Q: What are the predictions for this minibinder against a TetR family transcriptional regulator from Actinomycetes?

Target: MPGTKRESGKTASKTTPRSRKATREGGQTESPTNRRQALIDIAAELFAERGFQSTTVRDIGQAAGVLSGSLYYHFNSKENIVDEILSTFLDELLKASRAIVAENPDPADALRELIRAAFTSIGDHRAAITVLQNERRFLTQFAWFDHVSKTENSVRRVWLKVLQDGVTSGAFRPDLDPKVTYRFVRDSVWAAVRWYTPKGALTSAQLADQYLTLIMEGLSAPAVKSRTSAARGRSRARTPAS

Starting binder: SKEDKKIKKEYLKKLKQLLKDIDNSDNEEFKKSAEGKSLRQNVKELIEPIKEPDFPAHLSKKLFKYLLKQFEKLQ

Folding the sequences together gives this model.
Amino acid sequence: MPGTKRESGKTASKTTPRSRKATREGGQTESPTNRRQALIDIAAELFAERGFQSTTVRDIGQAAGVLSGSLYYHFNSKENIVDEILSTFLDELLKASRAIVAENPDPADALRELIRAAFTSIGDHRAAITVLQNERRFLTQFAWFDHVSKTENSVRRVWLKVLQDGVTSGAFRPDLDPKVTYRFVRDSVWAAVRWYTPKGALTSAQLADQYLTLIMEGLSAPAVKSRTSAARGRSRARTPAS
Amino acid sequence: SKEDKKIKKEYLKKLKQLLKDIDNSDNEEFKKSAEGKSLRQNVKELIEPIKEPDFPAHLSKKLFKYLLKQFEKLQ
């Protein structure tokens, strides 16, 4: 360096390194929230790919191209990171689930839209869903996981109300058990995270349509059972075979 | 700075002692638990990063206090 000395030198080039440096740092620095979120996203992918127990804070820093101090500036431990990953996902899912129910007073429509949103979340939150699916038994041993479980239970209650309302209204079979149904639907939809790729042959919406075709015929109230058999038998058994 | 190095050296010693205290705990249920194993690993993983010249001294103190509190809570 001359740097500069030259300072030597003067002139228009004396728009100095300090000026450029300050401009970059001041004008181009990501907000702390954006930087923090990028670290969370990278951690989520590593936890999903390698497992939570096998991933260290140093591994996350390496994948992000930052030193360990940068991670520890934002997080005290990898448990804090996974807590935030799962809590953020479930808070967003709860908010979306409540909005769907508010916008769809018909229980069958609400259930369809809940299922569609669940398939959308497989694309948008694949890492969080993978971690929850793979690590639940381990994570339930931590006291902090109780808060995550509470939010998950709130999502479950939204689904159970929709299913119960459908049974009560006659849209769904009267012998449908809402708790069992929710368990089957939730577990089967989330399991798709293990094999479904959003960039593959089917979009999440197309996958949801396939699933809805299969499940909704099993949930719907039987047409024959929704009529009194006396009325149908008496009203010309030959009515409609149609 | 020289004060930063002193602080980091102090908390490095404290972290190494905390790791020993975890290993020597009489509470076998804690040591076998997922929380106890995770705490031990978190203490161990912090030891090398603190030595890095760029690791902030104030984080050394903050993180040790956090880990110690978790240890005390799990006893």

A: Binder helices 3 and 4 and the loop between them cover a site around target Y72, Y73, N76, E79 and F142. Every structure and effect here is predicted, and none comes from measurement.

Q: Binder N42, in helix 3, hydrogen-bonds to target E79. What does N42→D do?

A: Predicted binding is far weaker, with no reliable placement of the binder. Aspartate probably fails because it cannot donate that hydrogen bond and repels the glutamate.

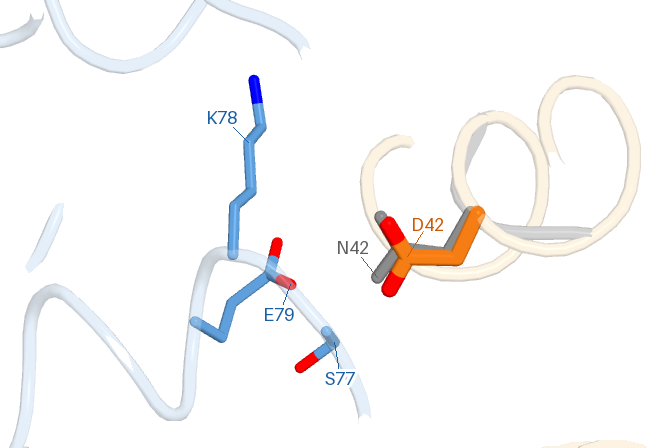
N42→D overlaid on the earlier pose, with the old side chain gray, the new one orange and target S77, K78 and E79 blue. Here and below, any dashes link polar atoms that lie close in one sampled model; only those that persist from model to model count as bonds in the text.

Q: How about P49→M, where the helix 3 proline rests on target S68 and Y72?

A: It is predicted to be tolerated, without gain, so the start remains the working design. Methionine keeps both contacts. Binder E52 also gains a salt bridge to target R58, and binder P56 meets target G69 and Y73, apparently to no net benefit.

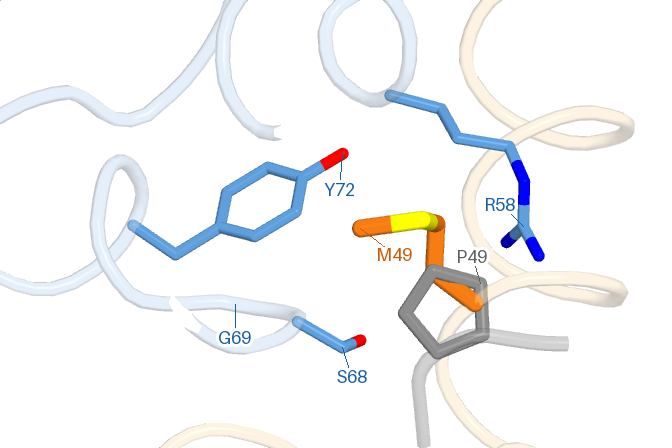
P49→M beside target R58, S68, G69 and Y72.

Q: And P49→M/H58→Q/K62→R? In binder helix 4, H58 has no stable partner and K62 grazes target Y73 and N76.

A: This mutant comes out far behind in the prediction and has no dependable pose. The methionine was tolerated alone, but the loss cannot be assigned to any single mutation.

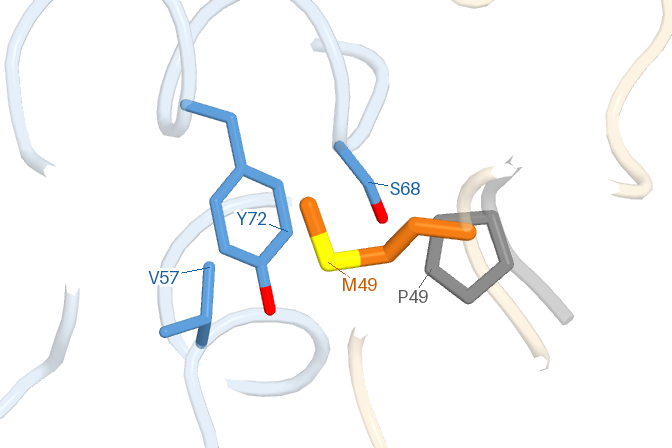
P49→M overlaid on the earlier pose, near target V57, S68 and Y72.

Q: Binder F55, in the loop, lies against target G69 and Y72. What happens with F55→I?

A: It is predicted to be severely damaging, leaving the binding mode uncertain. A flat ring likely fits against glycine and tyrosine in a way that branched isoleucine cannot.

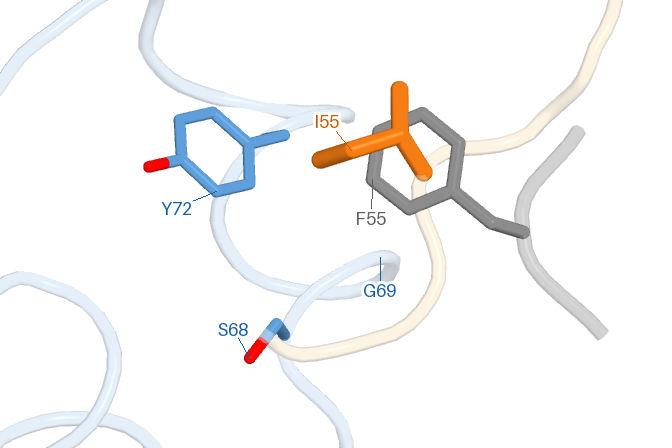
F55→I overlaid on the earlier pose, near target S68, G69 and Y72.

Q: Its neighbor D54 touches target L67. What of D54→I?

A: The mutant is predicted to bind far more weakly, and no clear complex emerges. Isoleucine might seem a natural partner for leucine, but this loop position may need a polar or acidic side chain.

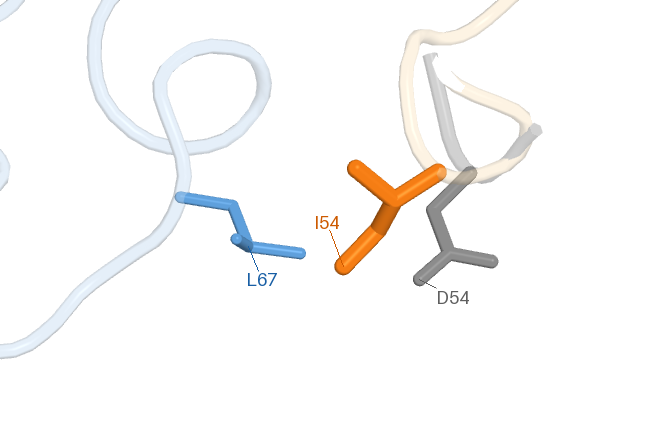
D54→I overlaid on the earlier pose, near target L67.

Q: Binder L46, in helix 3, presses on target Y72. How does L46→W fare?

A: It falls far behind in the prediction, without a trustworthy pose. Tryptophan is probably too bulky for the space beside the tyrosine.

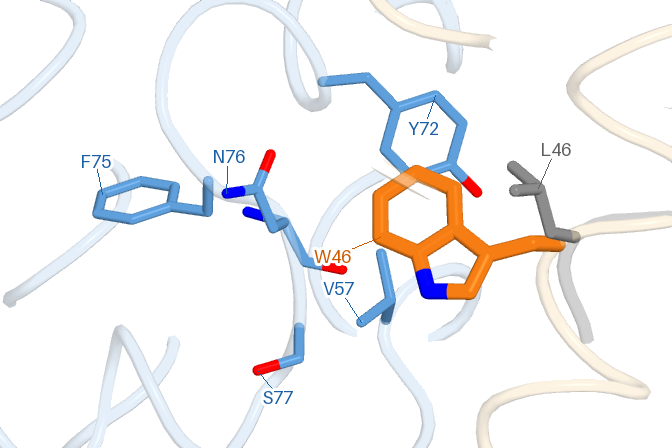
L46→W with target V57, Y72, F75, N76 and S77.

Q: What about K62→L, replacing the lysine that skims target Y73 and N76?

A: Predicted binding is much weaker, and the binder's placement becomes doubtful. Although the lysine makes little contact, its charge or long reach may matter.

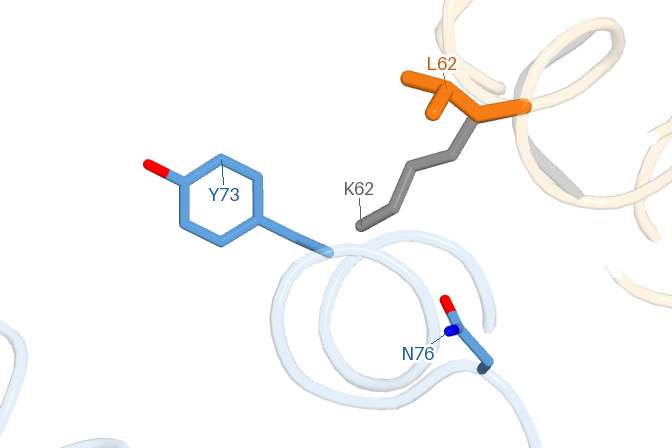
K62→L overlaid on the earlier pose, near target Y73 and N76.

Q: Binder S38, in helix 3, hydrogen-bonds to target E79 and sits against target F142. What does S38→R give?

A: It is predicted to be highly damaging, with no convincing arrangement of the pair. Arginine could complement the glutamate's charge, but likely cannot fit where serine does.

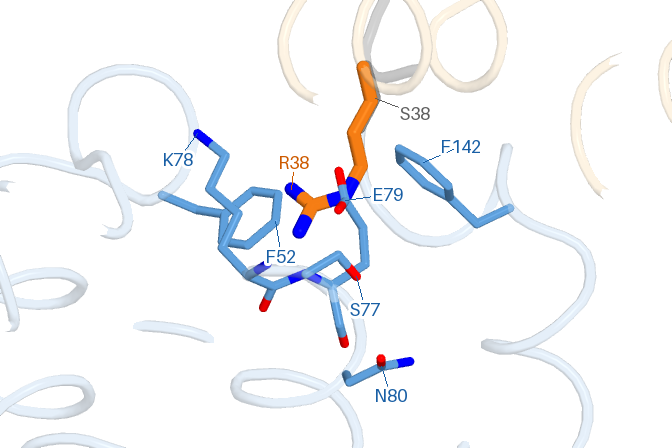
S38→R overlaid on the earlier pose, among target residues including E79, N80 and F142.

Q: Consider D54→E/L59→V/K62→R. The aspartate touches target L67, the helix 4 leucine covers target Y72 and Y73, and the lysine grazes target Y73 and N76.

A: This mutant comes out far ahead in the prediction and becomes the working design. Binder R62 hydrogen-bonds to target N76 and the backbone of target Y72 and Y73. Binder V59 keeps both tyrosine contacts, while E54 only brushes target L67. The arginine's bonds are a plausible cause, but K62→R was also in the earlier, damaging triple, so its surroundings may matter. Perhaps the smaller valine gives it room.

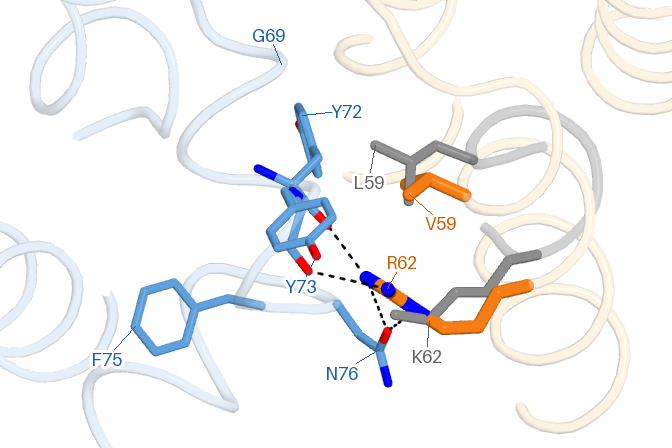
L59→V/K62→R with target G69, Y72, Y73, F75 and N76.

Q: What follows from A34→L/E52→M/L63→E? Binder A34 in helix 3 meets target F138, Q141 and F142; binder E52 in the loop skims target L67, S68 and G69; binder L63 in helix 4 lies on target Y72 and N76.

A: Predicted binding is far weaker than for the working design, with no reliable pose. Crowding at the alanine's site or a charge against the tyrosine could be responsible, but the effects cannot be separated.

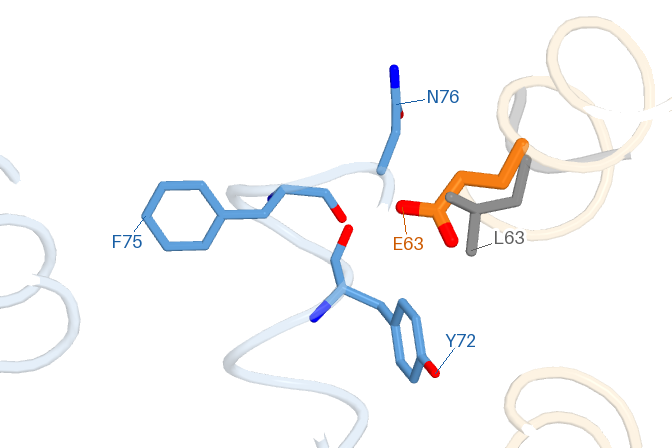
L63→E overlaid on the earlier pose, near target Y72, F75 and N76.

Q: Binder E72, in helix 4, has no lasting contact with the target. What does E72→K do?

A: It is predicted to be advantageous and joins the working design. The lysine has no stable partner either, so contacts do not explain the gain.

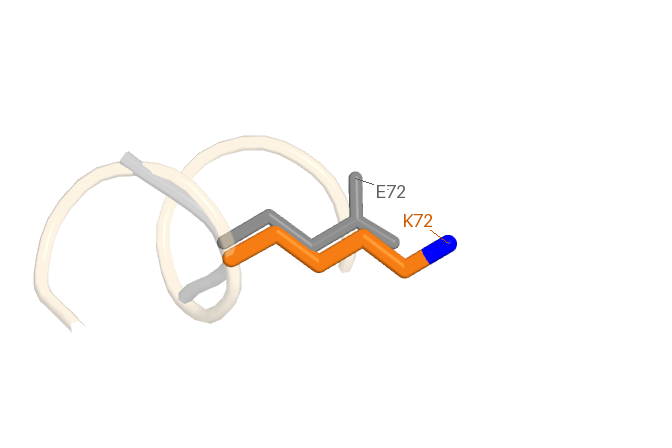
E72→K, with no target residue close enough to draw.

Q: And L67→H, at another helix 4 position without a steady partner?

A: The mutant is predicted to bind more tightly, so the histidine is carried forward. It lightly touches target N76 and S77. A polar side chain may suit that polar loop better, though such faint contact is thin evidence.

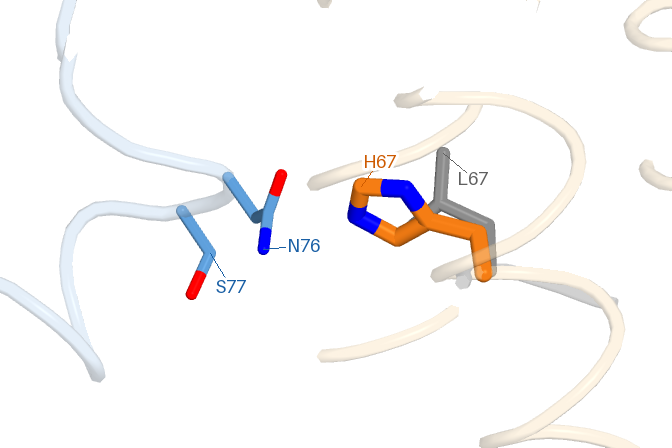
L67→H beside target N76 and S77.

Q: Binder R62 now hydrogen-bonds to target N76 and the backbone of target Y72, Y73 and F75. What happens with R62→V?

A: Predicted binding is much weaker, and arginine stays. Valine loses those bonds and scarcely reaches target N76. Together with the earlier leucine result, this suggests the position needs a long, positively charged hydrogen-bond donor.

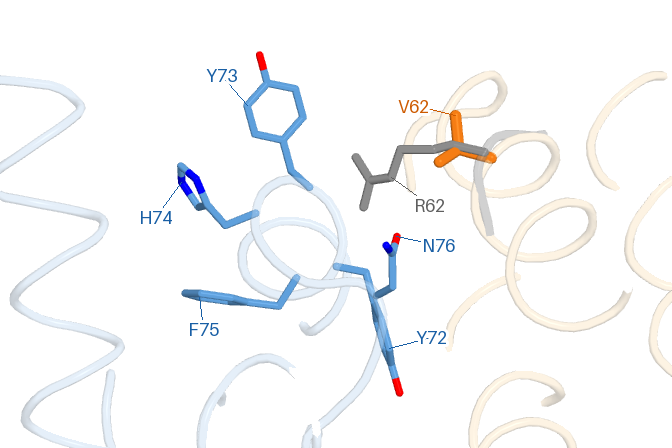
R62→V with target Y72, Y73, H74, F75 and N76.

Q: How about K8→L/H58→Q/S60→T? Binder H58 grazes target Y73, while binder K8 in helix 1 and S60 in helix 4 make no regular contact.

A: The set is predicted to be tolerated, but brings no advantage and is not kept. None of the new side chains holds a contact, although binder E52 now sits against target S68 and hydrogen-bonds to it. The mutated positions seem peripheral.

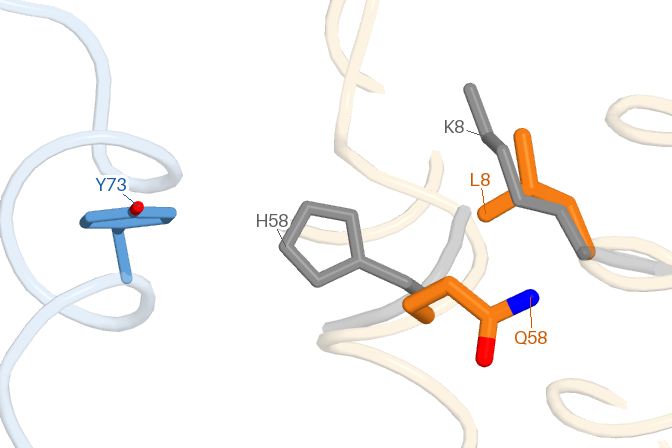
K8→L/H58→Q, with target Y73.

Q: What does L63→M do where the leucine lies on target Y72 and N76?

A: It comes out about level in the prediction, so leucine remains. Methionine meets the same partners, probably because it offers a similar nonpolar surface.

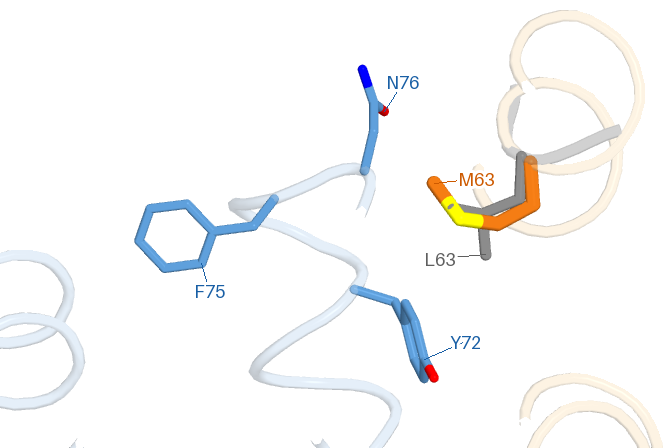
L63→M beside target Y72, F75 and N76.

Q: Binder Y66, in helix 4, leans on target N76 and hydrogen-bonds to target N80. And Y66→T?

A: Predicted binding is essentially unchanged, and the working design keeps tyrosine. Threonine still touches target N76 but loses the hydrogen bond, which suggests that bond contributes little.

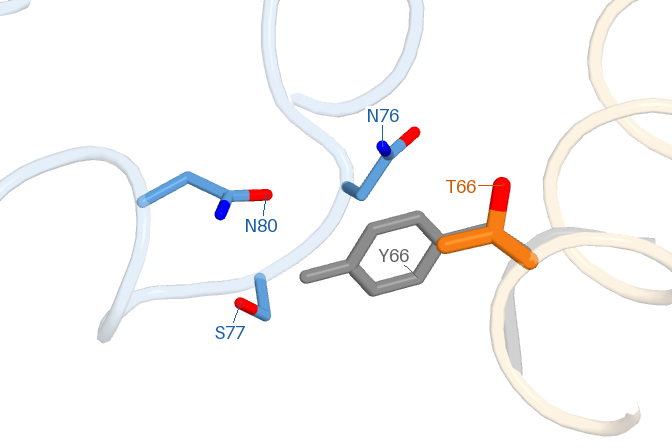
Y66→T with target N76, S77 and N80.

Q: Which design is best overall?

A: The one carrying D54→E/L59→V/K62→R/L67→H/E72→K, which is predicted to bind far more tightly than the start, with a confidently modelled interface.

Its sequence: SKEDKKIKKEYLKKLKQLLKDIDNSDNEEFKKSAEGKSLRQNVKELIEPIKEPEFPAHVSKRLFKYHLKQFKKLQ

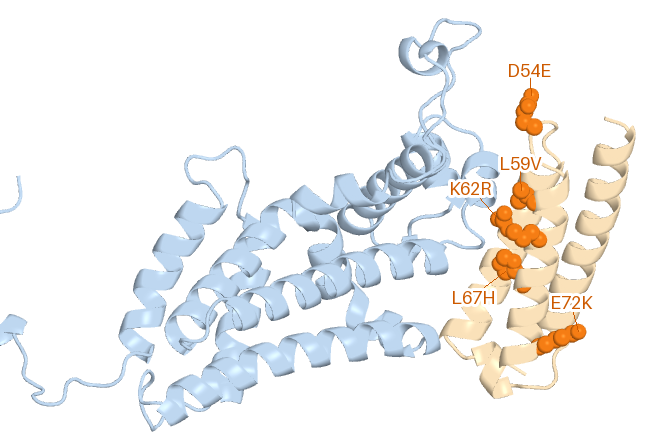
The whole final complex, with the target pale blue, the binder pale orange and side chains that differ from the start as orange spheres.

Q: What does this target want from a binder?

A: The predictions favor nonpolar cover for target Y72, from binder L46, an aromatic F55, V59, and leucine or methionine at 63. Beside these, they favor binder R62 bonding to target N76 and the nearby backbone, in the company of binder E54 and V59. Facing target E79, compact, neutral hydrogen-bond donors such as binder S38 and N42 are preferred, while binder A34 and E35 rest on target F142. Outside the core, binder H67 and K72 help for less certain reasons.

The predictions argue against an acid at binder position 42, much bulkier side chains at 38 or 46, and aliphatic replacements at 54, 55 or 62.